Researcher: Which surface does the nanobody cover on this (2Fe-2S)-binding protein from Pseudomonadota?

The target sequence is MSYVTLCKAKNIMEGELAAFSIDGDDVMLVWPDGGEMKAFQGTCPHQKVPLWSTFNGRIITCQFHNWVFDGRTGKGLSPTGCELKEYPLRIEDGMVQVQLQP

The starting nanobody is QVQLQESGGGLVQAGGSLRLSCAASERTYPRPMLGWFRQGPGKEREFAAAIPTSHIYHYYADSVKGRFTISRDNDKNTVYLQMNSLKPDDTAVYYCAAEMKAEPSLFSIGQKLTYWGQGTQVTVSS

Co-folded model of the target and the binder:
């Protein structure tokens, strides 16, 4: 399966979340404090609408439903009962690439 | 880059109404997700209302449901927040926000950014 390029790796800093819409998919890049950059789905787990999320370095907060997710794992934090799908991520030649389709 | 300009804030008695407007400085393409956030005295900025890109549903914070109505006029690049039955707890600086794709760069053609207005003060007296 092919990887798609989202951005230069240097455009994302530790503690940040960056949102993307590419090839009809919404993706969030999340780099938690003290952790690794990860790629998560950028749409609501229950509805196919883009998430408007904020990140404090540890916790992803979805503004629409006040759902909270662990920035390291994408798992919902109580009482959030859902989780964000994670996509494979790699850095090649200074570019962040993600695999959106298996 | 788009600039957002809020207007319509002011002083109002509890139970009153205000209508906030937010105009974009230029046509936004593709159509952005638009919303309103607010920051009360000594509080963190919080979500109030949004119109997702799809336009099928409008989202509201629980604290404002039934009292506030968000709407947009795409021809004027303007979003509105009708605020009814205002309470002292609604006192805040209200910020217009837009999430939309940034202008393309060499390897960042799909990134979405949130753009913020300057804010407009709403004060609700008891």
């Amino acid at each position: 399966m092919s990887y798609v390029t989202l951005c230069k790796a240097k455009n994302i800093m530790e503690g940040e979340l960056a949102a993307f819409s590419i090839d009809g998919d919404d993706v969030m890049l999340v780099w938690p404090d003290g952790g690794e950059m990860k790629a998560f789905q950028g749409t609501c787990p229950h509805q196919k609408v883009p998430l408007w999320s904020t990140f404090n370095g540890r916790i992803i907060t979805c503004q629409f439903h006040n759902w909270v997710f662990d920035g390291r794992t994408g798992k919902g934090l109580s009482p959030t009962g859902c989780e964000l799908k994670e996509y494979p991520l790699r850095i090649e030649d200074g570019m962040v690439q993600v695999q959106l389709q298996p | 880059q788009v600039q957002l300009q809020e207007s319509g804030g002011g002083l109002v008695q509890a139970g009153g109404s205000l209508r906030l407007s937010c105009a974009a400085s230029e046509r936004t393409y593709p159509r952005p997700m638009l919303g309103w956030f607010r920051q009360g005295p000594g509080k963190e900025r919080e979500f109030a209302a949004a119109i997702p890109t799809s336009h099928i549903y409008h989202y509201y914070a629980d604290s404002v449901k039934g009292r506030f109505t968000i709407s947009r006029d795409n021809d004027k690049n303007t979003v509105y927040l009708q605020m009814n039955s205002l309470k002292p707890d609604d006192t805040a600086v209200y910020y217009c926000a837009a999430e939309m794709k940034a202008e393309p760069s060499l390897f960042s053609i799909g990134q979405k950014l949130t753009y913020w207005g300057q804010g407009t003060q709403v004060t609700v007296s008891s």

Modeller: It covers a largely hydrophobic patch around target Pro50, Trp52 and Phe64, while its CDR3 loop follows the target strand from Ala19 to Ser21. The structures are modelled, so every effect on binding is a prediction rather than a measurement. Numbering runs sequentially along each chain, with no antibody scheme.

Researcher: What does arginine in place of Lys101 do in CDR3?

Modeller: The lysine rests against target Ser21. With arginine, predicted affinity is much lower, and no reliable binding arrangement emerges. The charge is conserved, so the broader guanidinium group may be the difficulty.

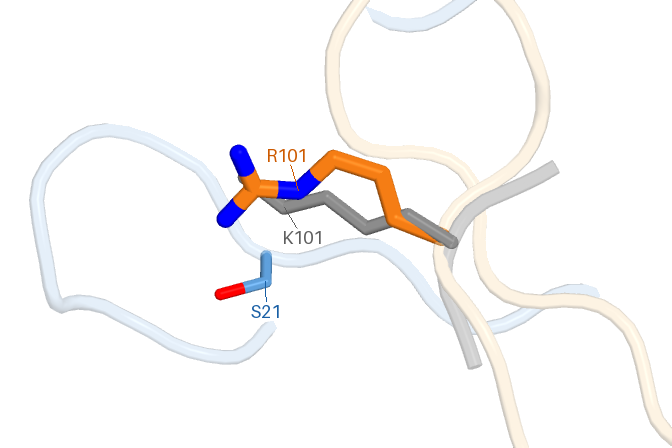
Arginine in place of binder Lys101 is shown with target Ser21, with the old side chain gray, the new one orange and the target blue. Dashes in these pictures mark polar contacts in a single prediction; the description keeps to bonds found in a majority of the models.

Researcher: How about tryptophan in place of Pro52 in CDR2, with tyrosine in place of Glu99 and valine in place of Ile109 in CDR3?

Modeller: Glu99 lies against target Trp52, while the other two lack consistent contacts. Predicted affinity increases greatly, and this becomes the working design. The nanobody shifts, and its new Trp52 meets target Pro50 and Phe64. Tyr99 contacts target Ala19, Trp52 and Ser53, hydrogen bonding to the Ser53 backbone, and Val109 reaches target Asn11.

Binder Lys101 leaves target Ser21 for Ala19 and a salt bridge with Asp26, while binder Tyr59 switches its hydrogen bond from target Gln47 to His65. The added rings probably cover the hydrophobic patch better, though no single mutation can take the credit.

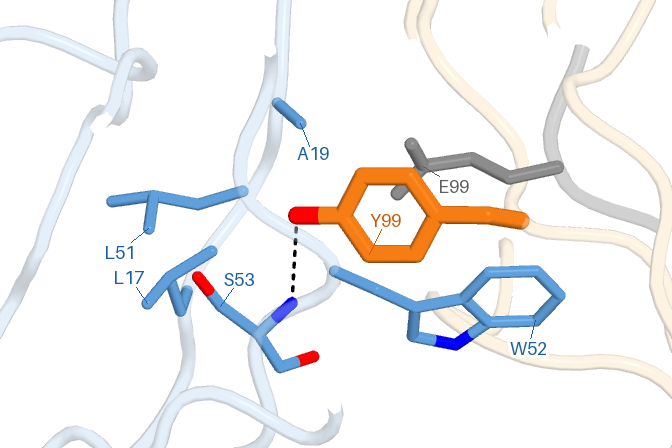
Tyrosine in place of binder Glu99 is shown with target Ala19, Trp52 and Ser53.

Researcher: And isoleucine in place of that Tyr99?

Modeller: The tyrosine spans target Ala19, Trp52 and Ser53. The modelled interaction gets much weaker, with no dependable pose. Isoleucine is shorter and has no hydroxyl, which suggests that hydrophobicity alone is insufficient here.

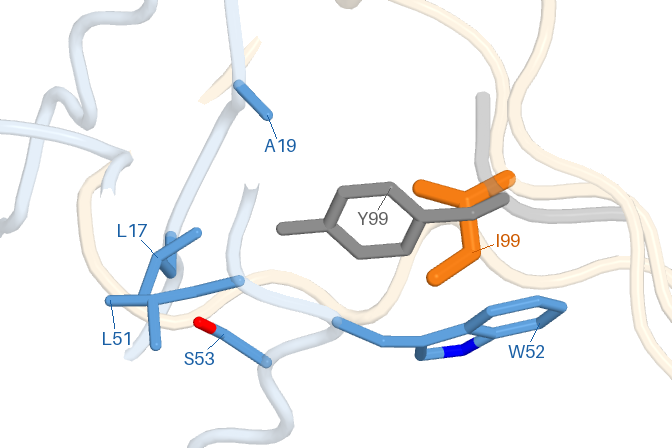
Isoleucine in place of binder Tyr99 is overlaid on the earlier pose with target Ala19, Trp52 and Ser53.

Researcher: What about leucine in place of Gly35, phenylalanine in place of Tyr57 and glycine in place of Ala102, one in each CDR?

Modeller: Gly35 grazes target Trp52, and Tyr57 has no regular partner. Ala102 touches target Phe20 and forms backbone hydrogen bonds with Ala19 and Ser21. The combination is computed to be highly unfavorable, leaving the binder's placement uncertain. Leucine may crowd the interface, or glycine may loosen the backbone pairing.

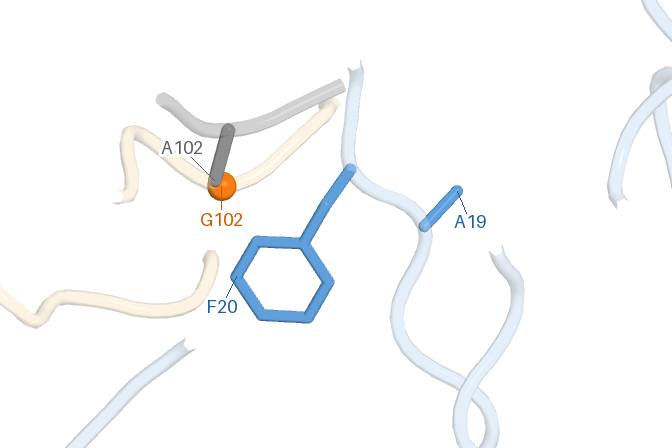
Glycine in place of binder Ala102 appears with target Ala19 and Phe20.

Researcher: Suppose the binder has phenylalanine in place of Ala50, phenylalanine in place of Ser105 and asparagine in place of Leu113?

Modeller: Ala50, in CDR2, sits against target Trp52 and Phe64. In CDR3, Ser105 bonds backbone to backbone with target Leu6, and Leu113 touches target Leu17. Predicted affinity decreases sharply, and no clear pose remains. Either ring could be too bulky, and asparagine is probably a poor partner for leucine.

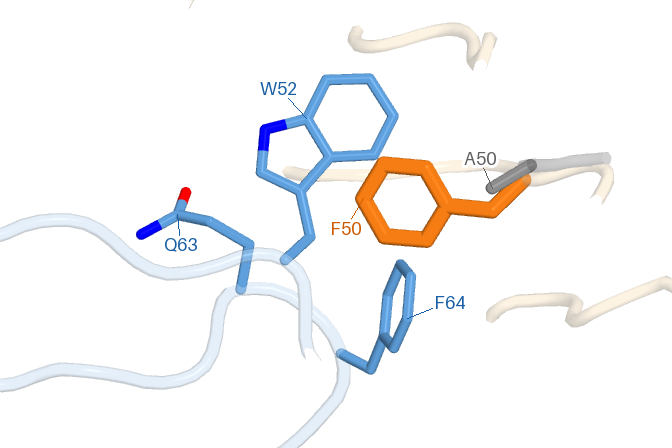
Phenylalanine in place of binder Ala50 is overlaid on the earlier pose with target Trp52, Gln63 and Phe64.

Researcher: What follows from leucine in place of binder Trp52, arginine in place of Tyr99 and isoleucine in place of Val109?

Modeller: The tryptophan covers target Pro50 and Phe64, the tyrosine Ala19, Trp52 and Ser53, and the valine Asn11. This design is predicted to destabilize the complex severely, and its contacts cannot be assigned. Losing two rings and bringing charge into a mostly nonpolar site are plausible causes.

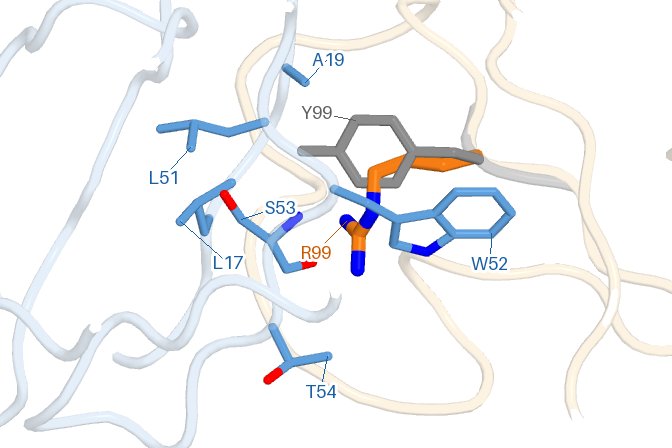
Arginine in place of binder Tyr99 is overlaid on the earlier pose with target Ala19, Trp52 and Ser53.

Researcher: And arginine in place of Gly35, leucine in place of Ala97 and tyrosine in place of Phe107?

Modeller: Gly35 skims target Trp52, and Ala97, at the base of CDR3, lies against it. Phe107 nestles among target Cys7, Asn11, Ile12, Ala18 and Phe20, with a backbone hydrogen bond to Asn11. Predicted affinity is far lower, without a settled pose. Space beside target Trp52 may be tight, or the added hydroxyl may be costly to bury.

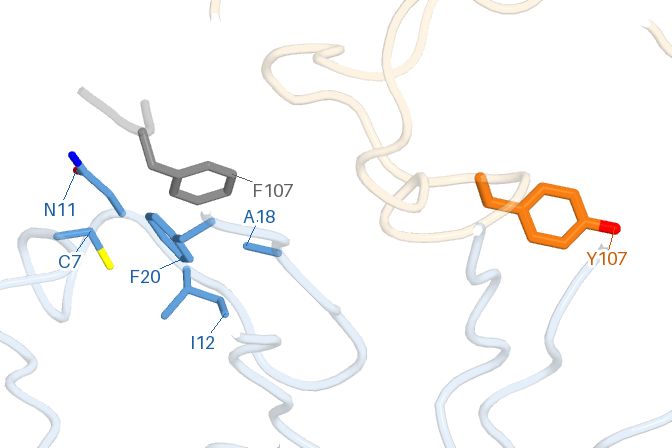
Tyrosine in place of binder Phe107 is overlaid on the earlier pose with target Cys7, Asn11, Ile12, Ala18 and Phe20.

Researcher: Within CDR3, what about glutamate in place of Pro104, aspartate in place of Val109 and tyrosine in place of Leu113?

Modeller: The original residues touch target Ile22, Asn11 and Leu17, respectively. The modelled interaction gets far weaker, and the binder finds no convincing position. Two carboxylates replacing nonpolar groups may be hard to accommodate, and losing proline could relax the loop.

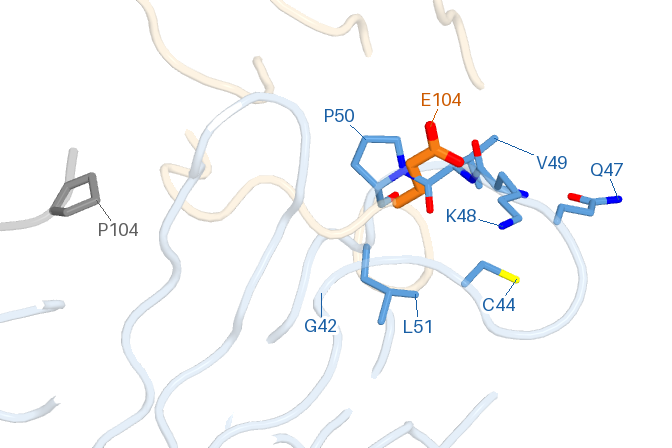
Glutamate in place of binder Pro104 is overlaid on the earlier pose with target Gln47, Lys48, Val49 and Pro50.

Researcher: How does the binder fare with asparagine in place of Trp52, proline in place of Ala102 and tyrosine in place of Phe107?

Modeller: The tryptophan contacts target Pro50 and Phe64, the alanine pairs with Ala19 and Ser21, and the phenylalanine occupies the site around Ala18 and Phe20. Together the mutations are computed to be very unfavorable, giving no trustworthy pose. Proline lacks the amide hydrogen used in strand pairing, although either other mutation could also be responsible.

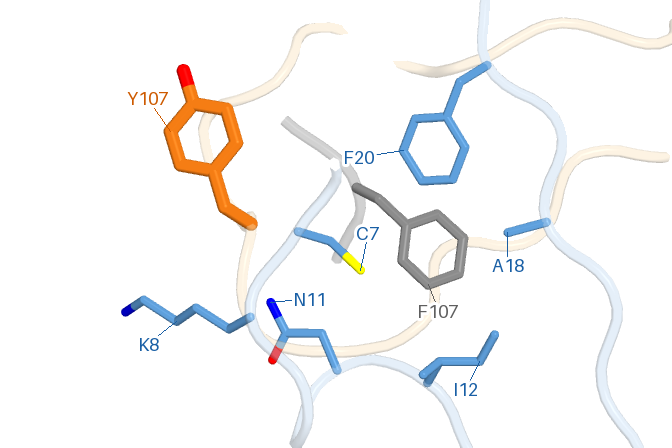
Tyrosine in place of binder Phe107 is overlaid on the earlier pose with target Cys7, Lys8, Asn11 and Phe20.

Researcher: What about isoleucine in place of Leu34 in CDR1, with leucine in place of Ala97 and leucine in place of Tyr99?

Modeller: All three touch target Trp52, Leu34 only faintly. Predicted affinity decreases steeply, and the new contacts are uncertain. Like isoleucine at 99, leucine lacks tyrosine's ring and hydroxyl, and extra bulk at 97 may contribute.

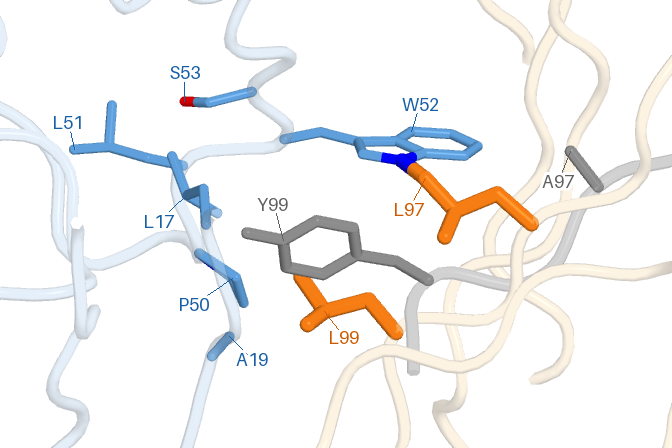
Leucines in place of binder Tyr99 and Ala97 appear with target Ala19, Trp52 and Ser53.

Researcher: And aspartate in place of Tyr59 alone?

Modeller: This CDR2 tyrosine leans on target Phe64 and His65 and hydrogen bonds to the histidine. Predicted affinity is lower. Aspartate only brushes those residues, probably because it is too short. New contacts from binder Tyr57 to target Val49 and binder Lys101 to target Phe20 apparently fail to compensate.

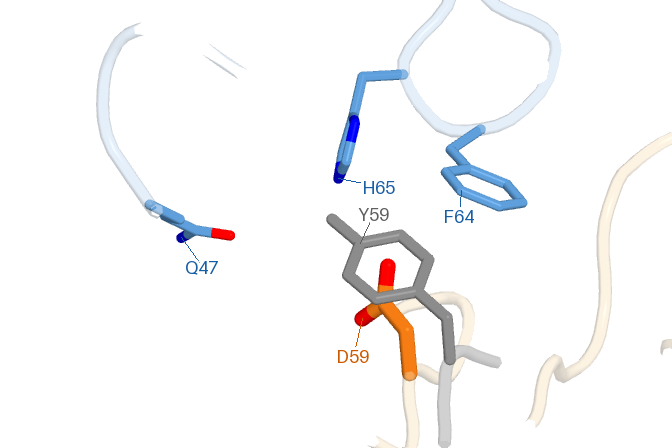
Aspartate in place of binder Tyr59 is shown with target Gln47, Phe64 and His65.

Researcher: What happens with histidine in place of Lys101, leucine in place of Glu103 and valine in place of Thr114 in CDR3?

Modeller: Lys101 touches target Ala19 and pairs with Asp26, and Glu103 grazes target Phe20 and Ser21. Thr114 rests on target Trp52 and hydrogen bonds to it. The set is predicted to destabilize the complex greatly, with no well-defined pose. Histidine is mostly neutral and valine has no hydroxyl, so two polar links may be lost.

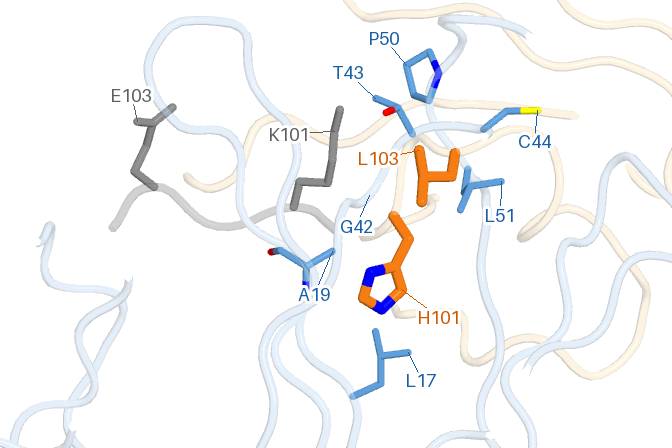
Histidine in place of binder Lys101 and leucine in place of Glu103 are overlaid on the earlier pose with target Leu17, Ala19, Pro50 and Leu51.

Researcher: What about just serine in place of Thr114?

Modeller: Threonine offers target Trp52 both packing and a hydrogen bond. The modelled interaction gets weaker. Serine keeps the bond but loses the packing, and binder Ala50 also loses contact with that ring. Threonine's methyl group therefore seems useful.

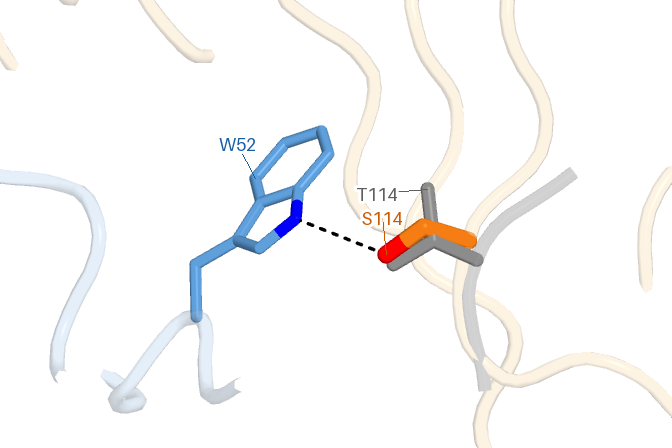
Serine in place of binder Thr114 appears with target Trp52.

Researcher: And tryptophan in place of Ala50?

Modeller: The alanine meets target Trp52 and Phe64. This mutation is computed to be strongly unfavorable. Tryptophan keeps both contacts and adds target Pro50, while binder Tyr99 gains target Leu51. However, binder Trp52 and Tyr59 both lose target Phe64, and the hydrogen bond to target His65 disappears. The large ring seems to displace its neighbors.

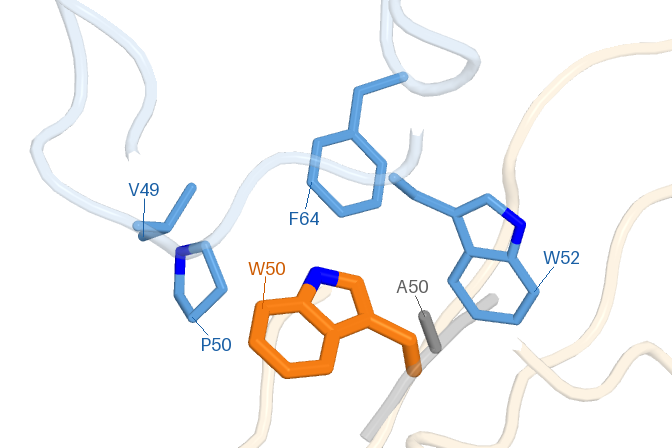
Tryptophan in place of binder Ala50 is shown with target Val49, Pro50, Trp52 and Phe64.

Researcher: What does glycine in place of Ser105 do?

Modeller: The serine's backbone hydrogen bonds to that of target Leu6. Predicted affinity is higher, and the mutation joins the working design. Glycine makes the same bond, so the contacts do not explain the gain. Its backbone freedom might ease strain in the loop.

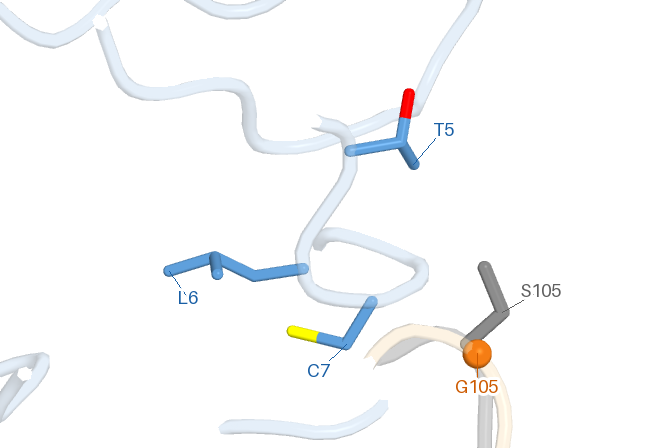
Glycine in place of binder Ser105 appears with target Thr5, Leu6 and Cys7.

Researcher: And tyrosine in place of Ala97?

Modeller: The alanine sits against target Trp52. Relative to the updated working design, predicted affinity decreases greatly. Tyrosine still touches that ring, but the nanobody shifts. Its framework residues Phe37, Glu44 and Phe47 gain contacts with target Thr54, Asn56 and Trp52, respectively, while Tyr99 loses target Ser53 and Lys101 loses target Ala19. The bulk probably pushes CDR3 out of position.

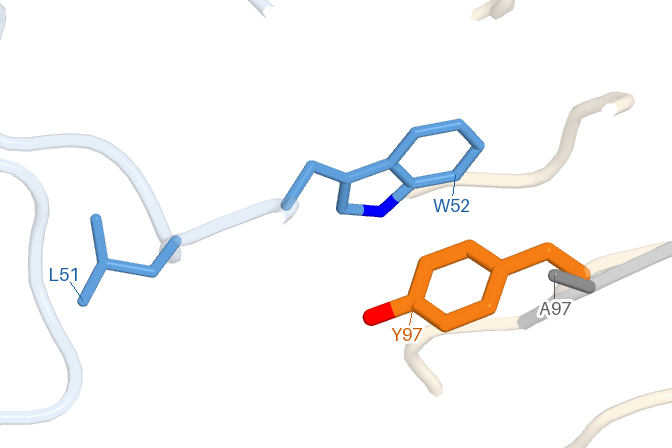
Tyrosine in place of binder Ala97 is shown with target Leu51 and Trp52, with the old binder overlaid on the new pose.

Researcher: Which design comes out best overall?

Modeller: The one with tryptophan in place of Pro52, tyrosine in place of Glu99, glycine in place of Ser105 and valine in place of Ile109. Its predicted affinity is much higher than at the start, though confidence in its modelled interface is moderate.

Its sequence is QVQLQESGGGLVQAGGSLRLSCAASERTYPRPMLGWFRQGPGKEREFAAAIWTSHIYHYYADSVKGRFTISRDNDKNTVYLQMNSLKPDDTAVYYCAAYMKAEPGLFSVGQKLTYWGQGTQVTVSS

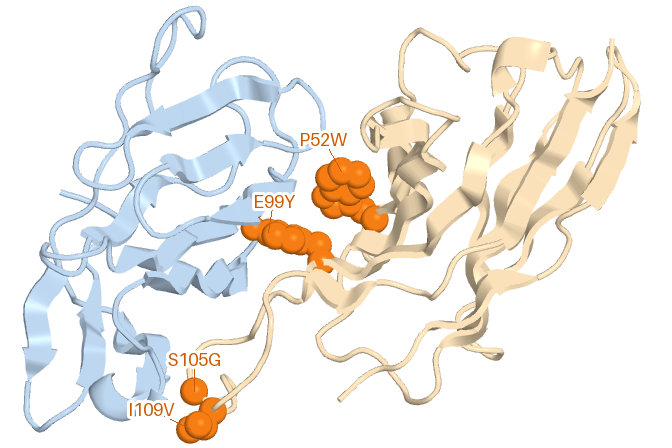
The whole final complex shows the target in pale blue and the binder in pale orange, with side chains that differ from the start as orange spheres.

Researcher: What does this target want from a binder?

Modeller: The predictions favor aromatic coverage of target Pro50, Trp52 and Phe64 by binder Trp52, Tyr59 and Tyr99, supported by Met33, Phe37 and Phe47. Beside these, they favor small alanines at binder positions 50 and 97, and threonine at 114 for both its hydroxyl and its methyl.

Along CDR3, they favor Lys101 facing target Asp26 and glycine at 105. Backbone pairing through Ala102 and nonpolar contacts from Pro104, Phe107, Val109 and Leu113 complete the interface, though these positions change only in combinations. The predictions argue against large rings at 50 or 97, aliphatic or charged replacements for Tyr99, and a short acidic side chain at 59.